The target is a PTS EIIA type-4 domain-containing protein: MFRFLLITHGNLGQSLVECVEKNLQKKYNNLIDIISLNSSDIDVSKKELDAYVNKNKDCEIIILTDLYGASSSNIVKKHTSQENIYAISGLNLPMLMKAVTFKTNDIQTMVDEIIKCGNKSIINFL

The starting design is an 88-residue minibinder: SKEKKLLRKMRKIYREARDDPALLTPKAFKKTLKEVRRKISEADVSDEFKDNLKQKINFMIGYVPVIDDGDVKDLLEHLIEVVDEKLN

Folding the sequences together gives this model.
Amino acid sequence: MFRFLLITHGNLGQSLVECVEKNLQKKYNNLIDIISLNSSDIDVSKKELDAYVNKNKDCEIIILTDLYGASSSNIVKKHTSQENIYAISGLNLPMLMKAVTFKTNDIQTMVDEIIKCGNKSIINFL
Amino acid sequence: SKEKKLLRKMRKIYREARDDPALLTPKAFKKTLKEVRRKISEADVSDEFKDNLKQKINFMIGYVPVIDDGDVKDLLEHLIEVVDEKLN
Repeated sequence: MFRFLLITHGNLGQSLVECVEKNLQKKYNNLIDIISLNSSDIDVSKKELDAYVNKNKDCEIIILTDLYGASSSNIVKKHTSQENIYAISGLNLPMLMKAVTFKTNDIQTMVDEIIKCGNKSIINFL
Repeated sequence: SKEKKLLRKMRKIYREARDDPALLTPKAFKKTLKEVRRKISEADVSDEFKDNLKQKINFMIGYVPVIDDGDVKDLLEHLIEVVDEKLN
């Protein structure tokens, strides 16, 4: 069973989930959790992540961050050596759509599909 | 009711597409969504009911450019589930 953990600045994660839930007409609180980065005190966010990982040790966790560098990578990197934890940066709306609609039992397939979706969604209009 | 009649028509269209392998491509899925939108526009229901349904259809049409063949059946099953919940 996969769980998705959004780690984003400000209200970005909450806004993305609200958009998906409104338009897909389904709640995902049993599938998606959110940590908002505390840019003034990174240790608070580290503790929240540590607690989440410990609580969900029996789940496969895909972490989705808005940015790769800075606070996001600093917090997440500690955990990516664990076999049940994957992390992807550059979260956008299509990636979240894919995460909640695509059905697979294989976490690497889910990760690869989310990455592909995120890249494919970036299109030059002209 | 008139609303439930429309919802059953939408479900029939989604189910027919789900069950036809030739319709399980992003291009065919977009055509299916446009057919459903047309049926919503033609229905004898309130403009508010139509607008709510069309908003969700238009959102999904905007998603089509980034999906693959492998997504289409799952998306159709999701749409059927949403309609089933509204009918029950």

The site combines a hydrophobic patch, including target C19, L24, L93, P94 and M97, with polar N23 and Q25 and the lysines K26, K98, K103, K116 and K120. The binder meets it with helix 3, helix 4 and the loop between them. All structures and effects described here are computed rather than measured, and real binding may differ. Each round makes its replacements on the running best, initially the starting design.

## Round 1: F59W+E81K

With F59W+E81K introduced, predicted affinity falls sharply. Binder F59 rests against target C19, N23, L93 and M97, whereas the bulkier tryptophan keeps only N23 and L93. E81K trades a salt bridge to target K26 for a positive charge near target K103. Poor fit and repulsion may both contribute, and the starting design stays.

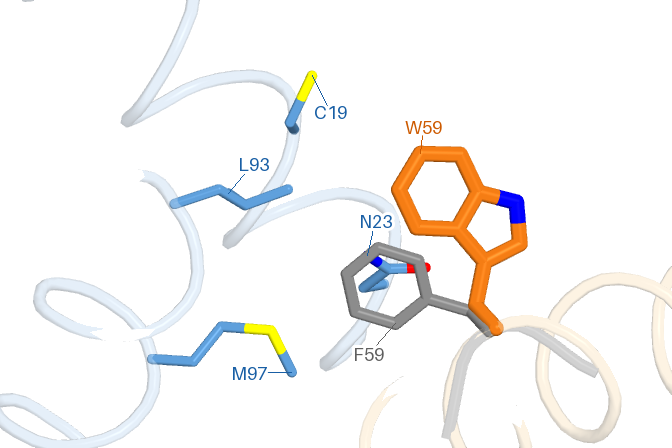
F59W beside target C19, N23, L93 and M97, with the old side chain gray, the new one orange and target residues blue. Here and below, any dashes link polar atoms that lie close in one sampled model; the text follows the consensus of the predictions, so the two can differ.

## Round 2: F49Y+H78L

Variant F49Y+H78L is modelled as an improved binder and becomes the running best. Leucine gives up the histidine's hydrogen bond to the target L24 backbone but still lies against L24 and K26. Target K26 also gains packing from binder V82 and a salt bridge from binder E85. Helix 4 may sit better, although F49Y, despite making no lasting contact, could share the credit.

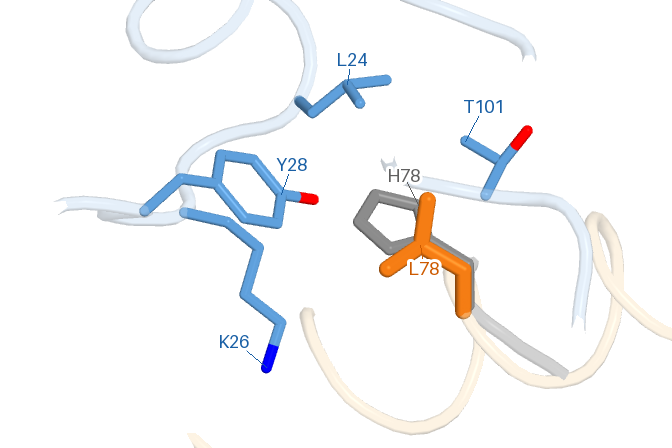
H78L with target L24, K26, Y28 and T101.

## Round 3: K56L+D74S

For this binder, K56L+D74S is predicted to be binding-neutral, and it is not kept. Binder position 56 shifts from target N23 and Q25 to L24 and Q25, while position 74 moves its hydrogen bond from the backbone of target K103 to that of T101. New hydrogen bonds elsewhere may offset losses such as the contact between binder F59 and target C19.

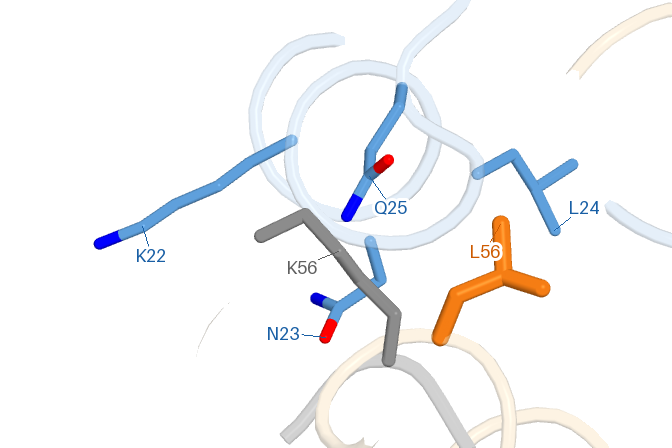
K56L with target K22, N23, L24 and Q25.

## Round 4: D71Q+D74Y+L78A

Compared with the running best, D71Q+D74Y+L78A produces much looser predicted binding and is dropped. The variant cannot be placed reliably on the target, so its contacts are unknown. Plausible costs are the lost charge of binder D71, which pairs with target K98, extra bulk beside target K103, and a shorter side chain against target L24 and K26.

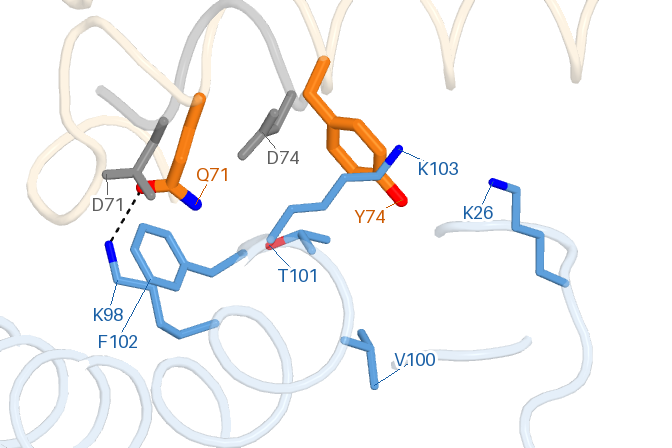
D71Q and D74Y with target K98, T101, F102 and K103.

## Round 5: F59Q+L78V

Binding after F59Q+L78V is expected to be greatly reduced, so the running best stands. Again the binder's placement is too uncertain to read. Glutamine puts a polar group where a ring meets target L93 and M97, and valine has less reach toward target L24, so either could weaken hydrophobic packing.

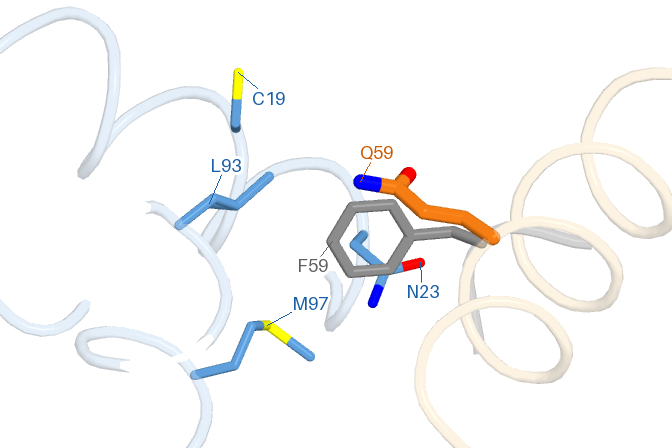
F59Q with target C19, N23, L93 and M97.

## Round 6: Y63F+D68E+E81R

With Y63F+D68E+E81R introduced, computed affinity drops steeply, and the variant is discarded. Without its hydroxyl, binder position 63 loses a hydrogen bond to the target K98 backbone, and it also leaves P94. D68E keeps the salt bridge to target K116 but not to K120. E81R replaces attraction to target K26 with like charge near K26 and K103, echoing round 1.

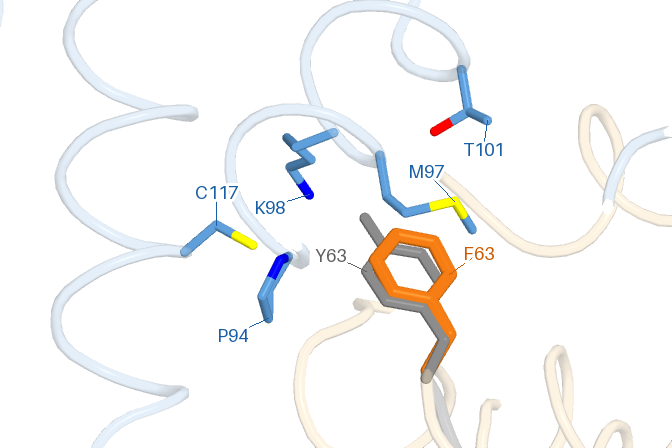
Y63F with target P94, M97, K98, T101 and C117.

## Round 7: K56I+L78H

Variant K56I+L78H behaves in the model much like the running best, which it does not displace. Isoleucine adds target L24 to the contacts with N23 and Q25. The restored histidine again hydrogen-bonds to the target L24 backbone, but binder V82 loses target Q25 and K26. These changes may roughly cancel.

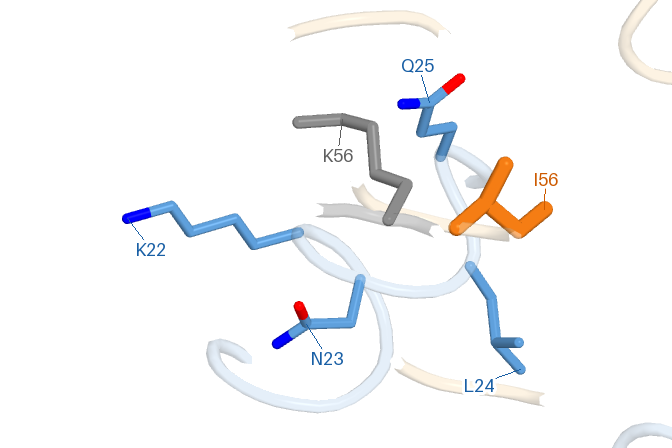
K56I with target K22, N23, L24 and Q25.

## Round 8: P26V+V66A+K73E

P26V+V66A+K73E is predicted to help binding and is carried forward. Only binder position 66 makes steady contact, touching target S121 as either valine or alanine. Binder Y63 now reaches target C117 and binder D71 packs against target K98, although binder D68 loses its bridge to target K120. The smaller alanine may let its neighbours settle closer, and K73E may suit the lysine-rich site, but neither effect is isolated.

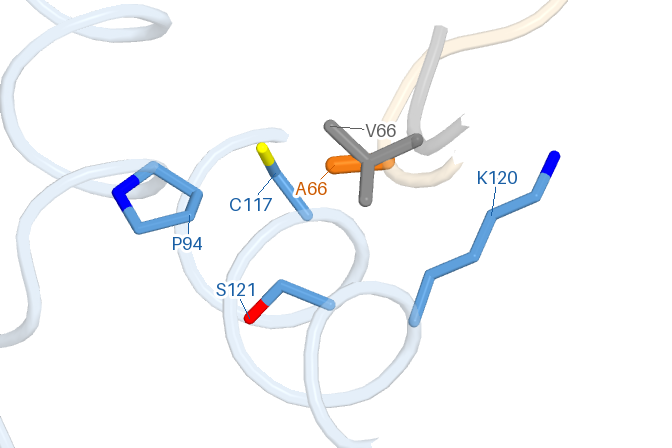
V66A with target P94, C117, K120 and S121.

## Round 9: Y63F+A66F+D74N

Against the running best, Y63F+A66F+D74N gives far looser modelled binding and is set aside. Binder F66 extends beyond target S121 to P94, K120 and I123. However, Y63F loses target C117 and the hydrogen bond to the K98 backbone, and D74N loses the bond to the target K103 backbone. The added hydrophobic contact apparently cannot compensate, or itself crowds the site.

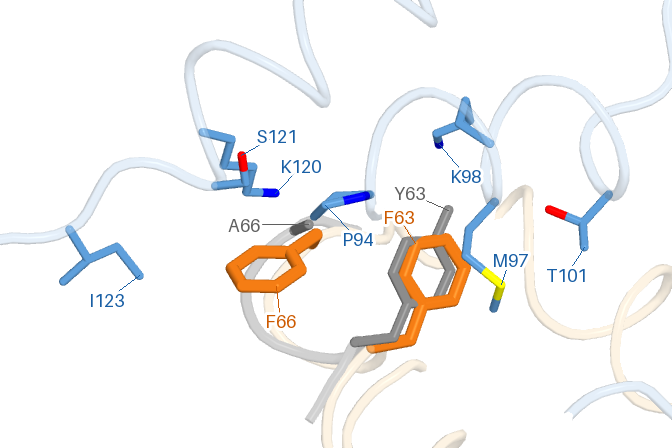
Y63F and A66F with target P94, M97, K98, K120, S121 and I123.

## Round 10: Q55Y+K56E+E81L

Predicted binding after Q55Y+K56E+E81L is much reduced, and nothing is kept. Tyrosine makes fuller contact with target N23 than glutamine does, while K56E exchanges packing against target N23 and Q25 for a hydrogen bond to Q25. E81L removes the salt bridge to target K26, and binder D74 disengages from target K103. A weakened hold by helix 4 is a plausible cause.

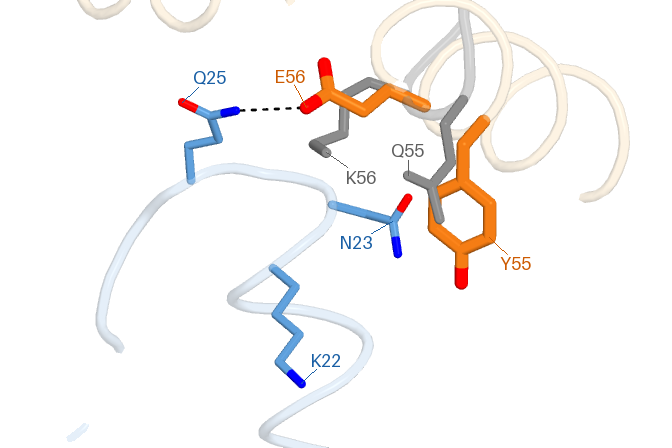
K56E and Q55Y with target K22, N23 and Q25.

## Round 11: D71N+E77L+E85R

With D71N+E77L+E85R introduced, expected affinity falls, leaving the running best unchanged. D71N turns a salt bridge to target K98 into a hydrogen bond, and E85R swaps a bridge to target K26 for a bond to the Q25 backbone. E77L loses only a glancing contact with target K103. Each replacement removes negative charge, which probably matters among these lysines.

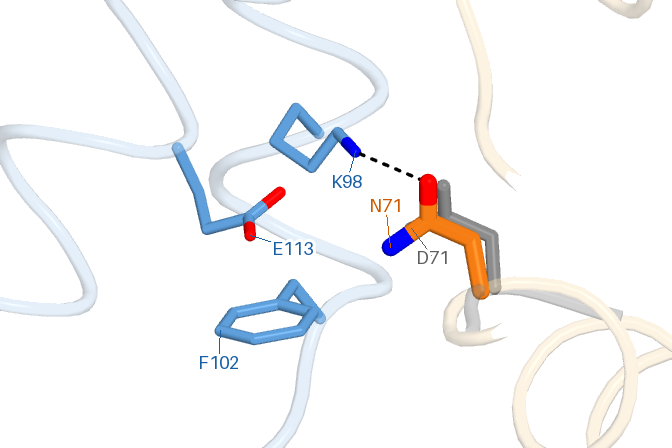
D71N with target K98, F102 and E113.

## Round 12: N52D+E77D+V83A

Variant N52D+E77D+V83A is computed to be an improved binder and becomes the running best. Binder positions 52 and 83 have no persistent target contact before or after, and position 77 still only grazes target K103. Binder M60 newly meets target M97, suggesting a small adjustment in packing, but the replaced residues' own contacts do not explain the gain.

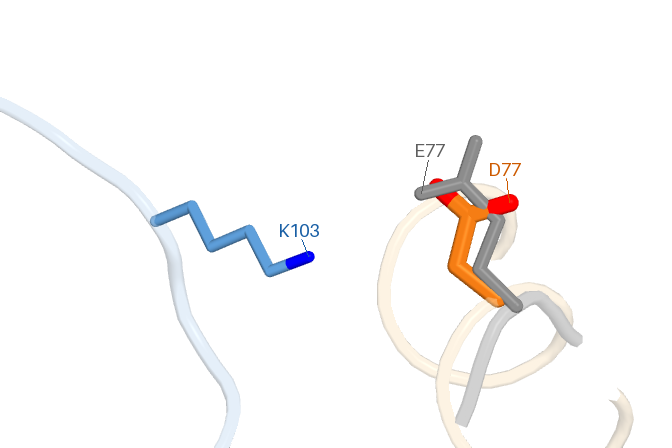
E77D with target K103.

## Round 13: F59M+D74E

F59M+D74E strongly hinders predicted binding and is not adopted. Methionine touches the same target residues as phenylalanine, and glutamate keeps the hydrogen bond to the target K103 backbone. Binder V82 loses target K26, but contacts to target N23 and Q25 are gained elsewhere, so the contacts hardly explain so large a drop. The rigid ring or the shorter acid may simply fit better.

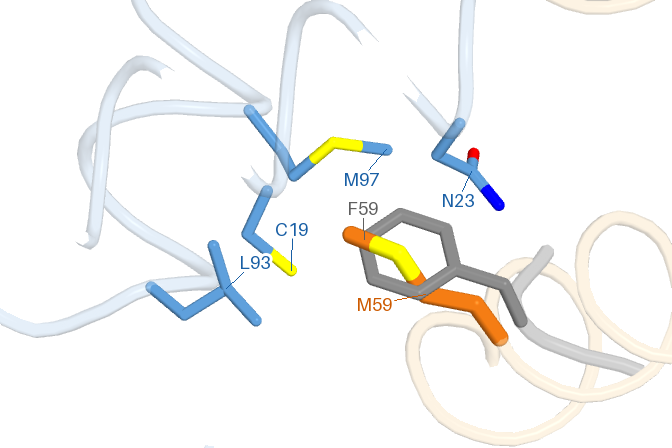
F59M with target C19, N23, L93 and M97.

## Round 14: Q55H+Y63V

Relative to the running best, Q55H+Y63V produces much looser computed binding and is dropped. Binder position 55 remains marginal. Valine at 63 keeps target M97 but loses P94, C117 and the hydrogen bond to the K98 backbone, and binder F59 slips off target C19. Losing the tyrosine is the likelier cause.

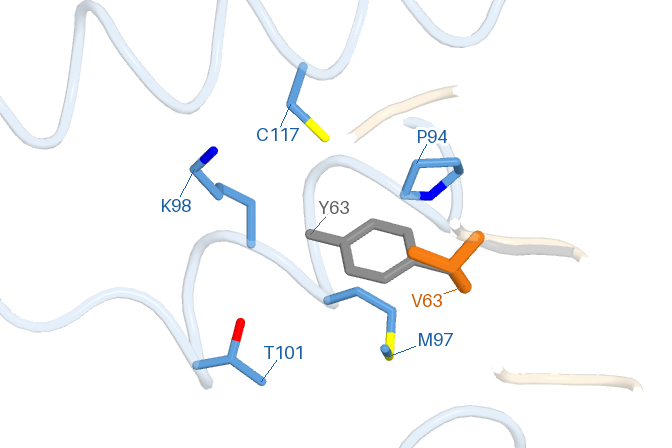
Y63V with target P94, M97, K98, T101 and C117.

## Round 15: K56T+M60V+D71Y

Binding after K56T+M60V+D71Y is reduced in the model, so the running best stays. Tyrosine lies against target K98, T101 and F102 and hydrogen-bonds to T101, but the K98 salt bridge disappears and binder L75 leaves target T101. M60V loses target M97, while K56T trades packing for a bond to the target N23 backbone. The new contacts seem worth less than the old.

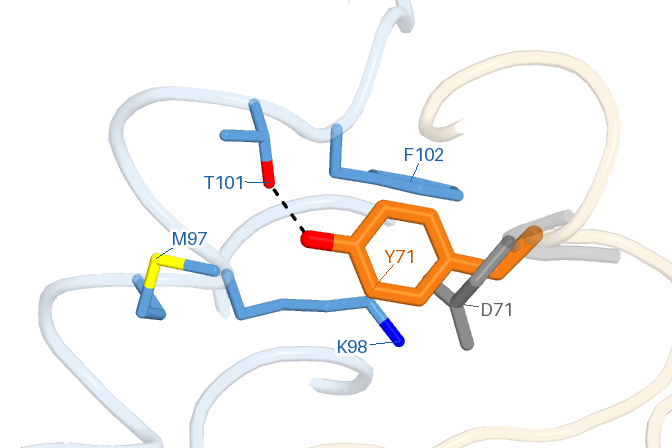
D71Y with target M97, K98, T101 and F102.

## Round 16: D68E+D74N+E85Q

With D68E+D74N+E85Q introduced, predicted affinity falls, and the variant is not kept. D68E preserves both the bridge to target K116 and the like charge near target E113. The neutral amides look more costly: D74N again loses the bond to the target K103 backbone, and E85Q loses the bridge to target K26.

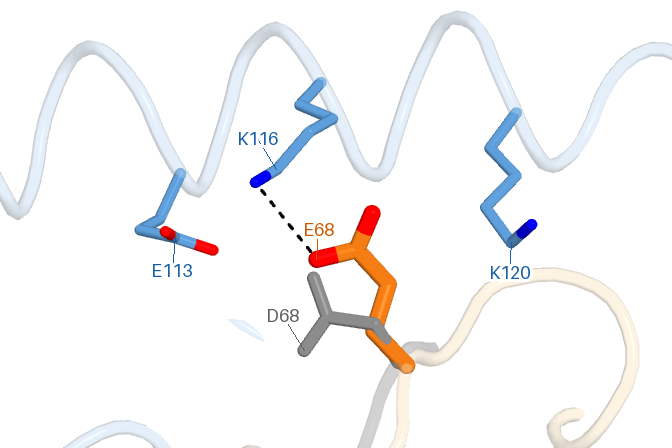
D68E with target E113, K116 and K120.

## Round 17: A66V+E85D

Variant A66V+E85D is modelled as a compromised binder and is discarded. Valine reaches target C117, but binder Y63 loses that residue and binder M60 loses target M97, consistent with crowding. The shorter aspartate at 85 only brushes target K26, suggesting that this salt bridge needs reach as well as charge.

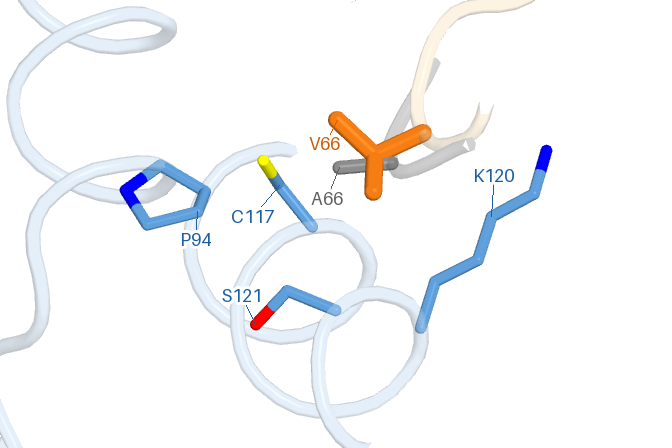
A66V with target P94, C117, K120 and S121.

## What the predictions favor

The overall best is the round 12 design, carrying P26V+F49Y+N52D+V66A+K73E+E77D+H78L+V83A and predicted to bind far better than the start: SKEKKLLRKMRKIYREARDDPALLTVKAFKKTLKEVRRKISEADVSDEYKDDLKQKINFMIGYVPAIDDGDVEDLLDLLIEVADEKLN

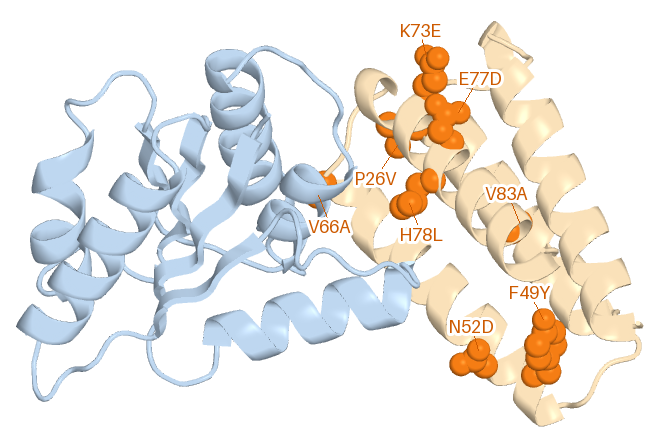
The final complex, with the target pale blue, the binder pale orange and side chains that differ from the start as orange spheres.

Because replacements always come in groups, the preferences at single positions are inferences. On binder helix 3, the predictions favor phenylalanine at 59 against target C19, N23, L93 and M97, and tyrosine at 63, which combines ring packing with a hydrogen bond to the target K98 backbone. Every variant altering either fares far worse, even with similar side chains. Binder M60 and a small residue at 66 appear to support this core, while position 56 can accept leucine or isoleucine.

Around the core, the predictions favor acids facing lysines: binder D68 with target K116, binder D71 with target K98, and binder E81 and E85 with target K26. Binder position 74 appears to need a short side chain that hydrogen-bonds to the target backbone, with aspartate retained and serine tolerated. Leucine suits binder position 78 beside target L24, although histidine does about as well alongside K56I. The changes to avoid are reshaping the aromatic pair, enlarging position 66, and neutralizing or reversing the salt-bridging acids.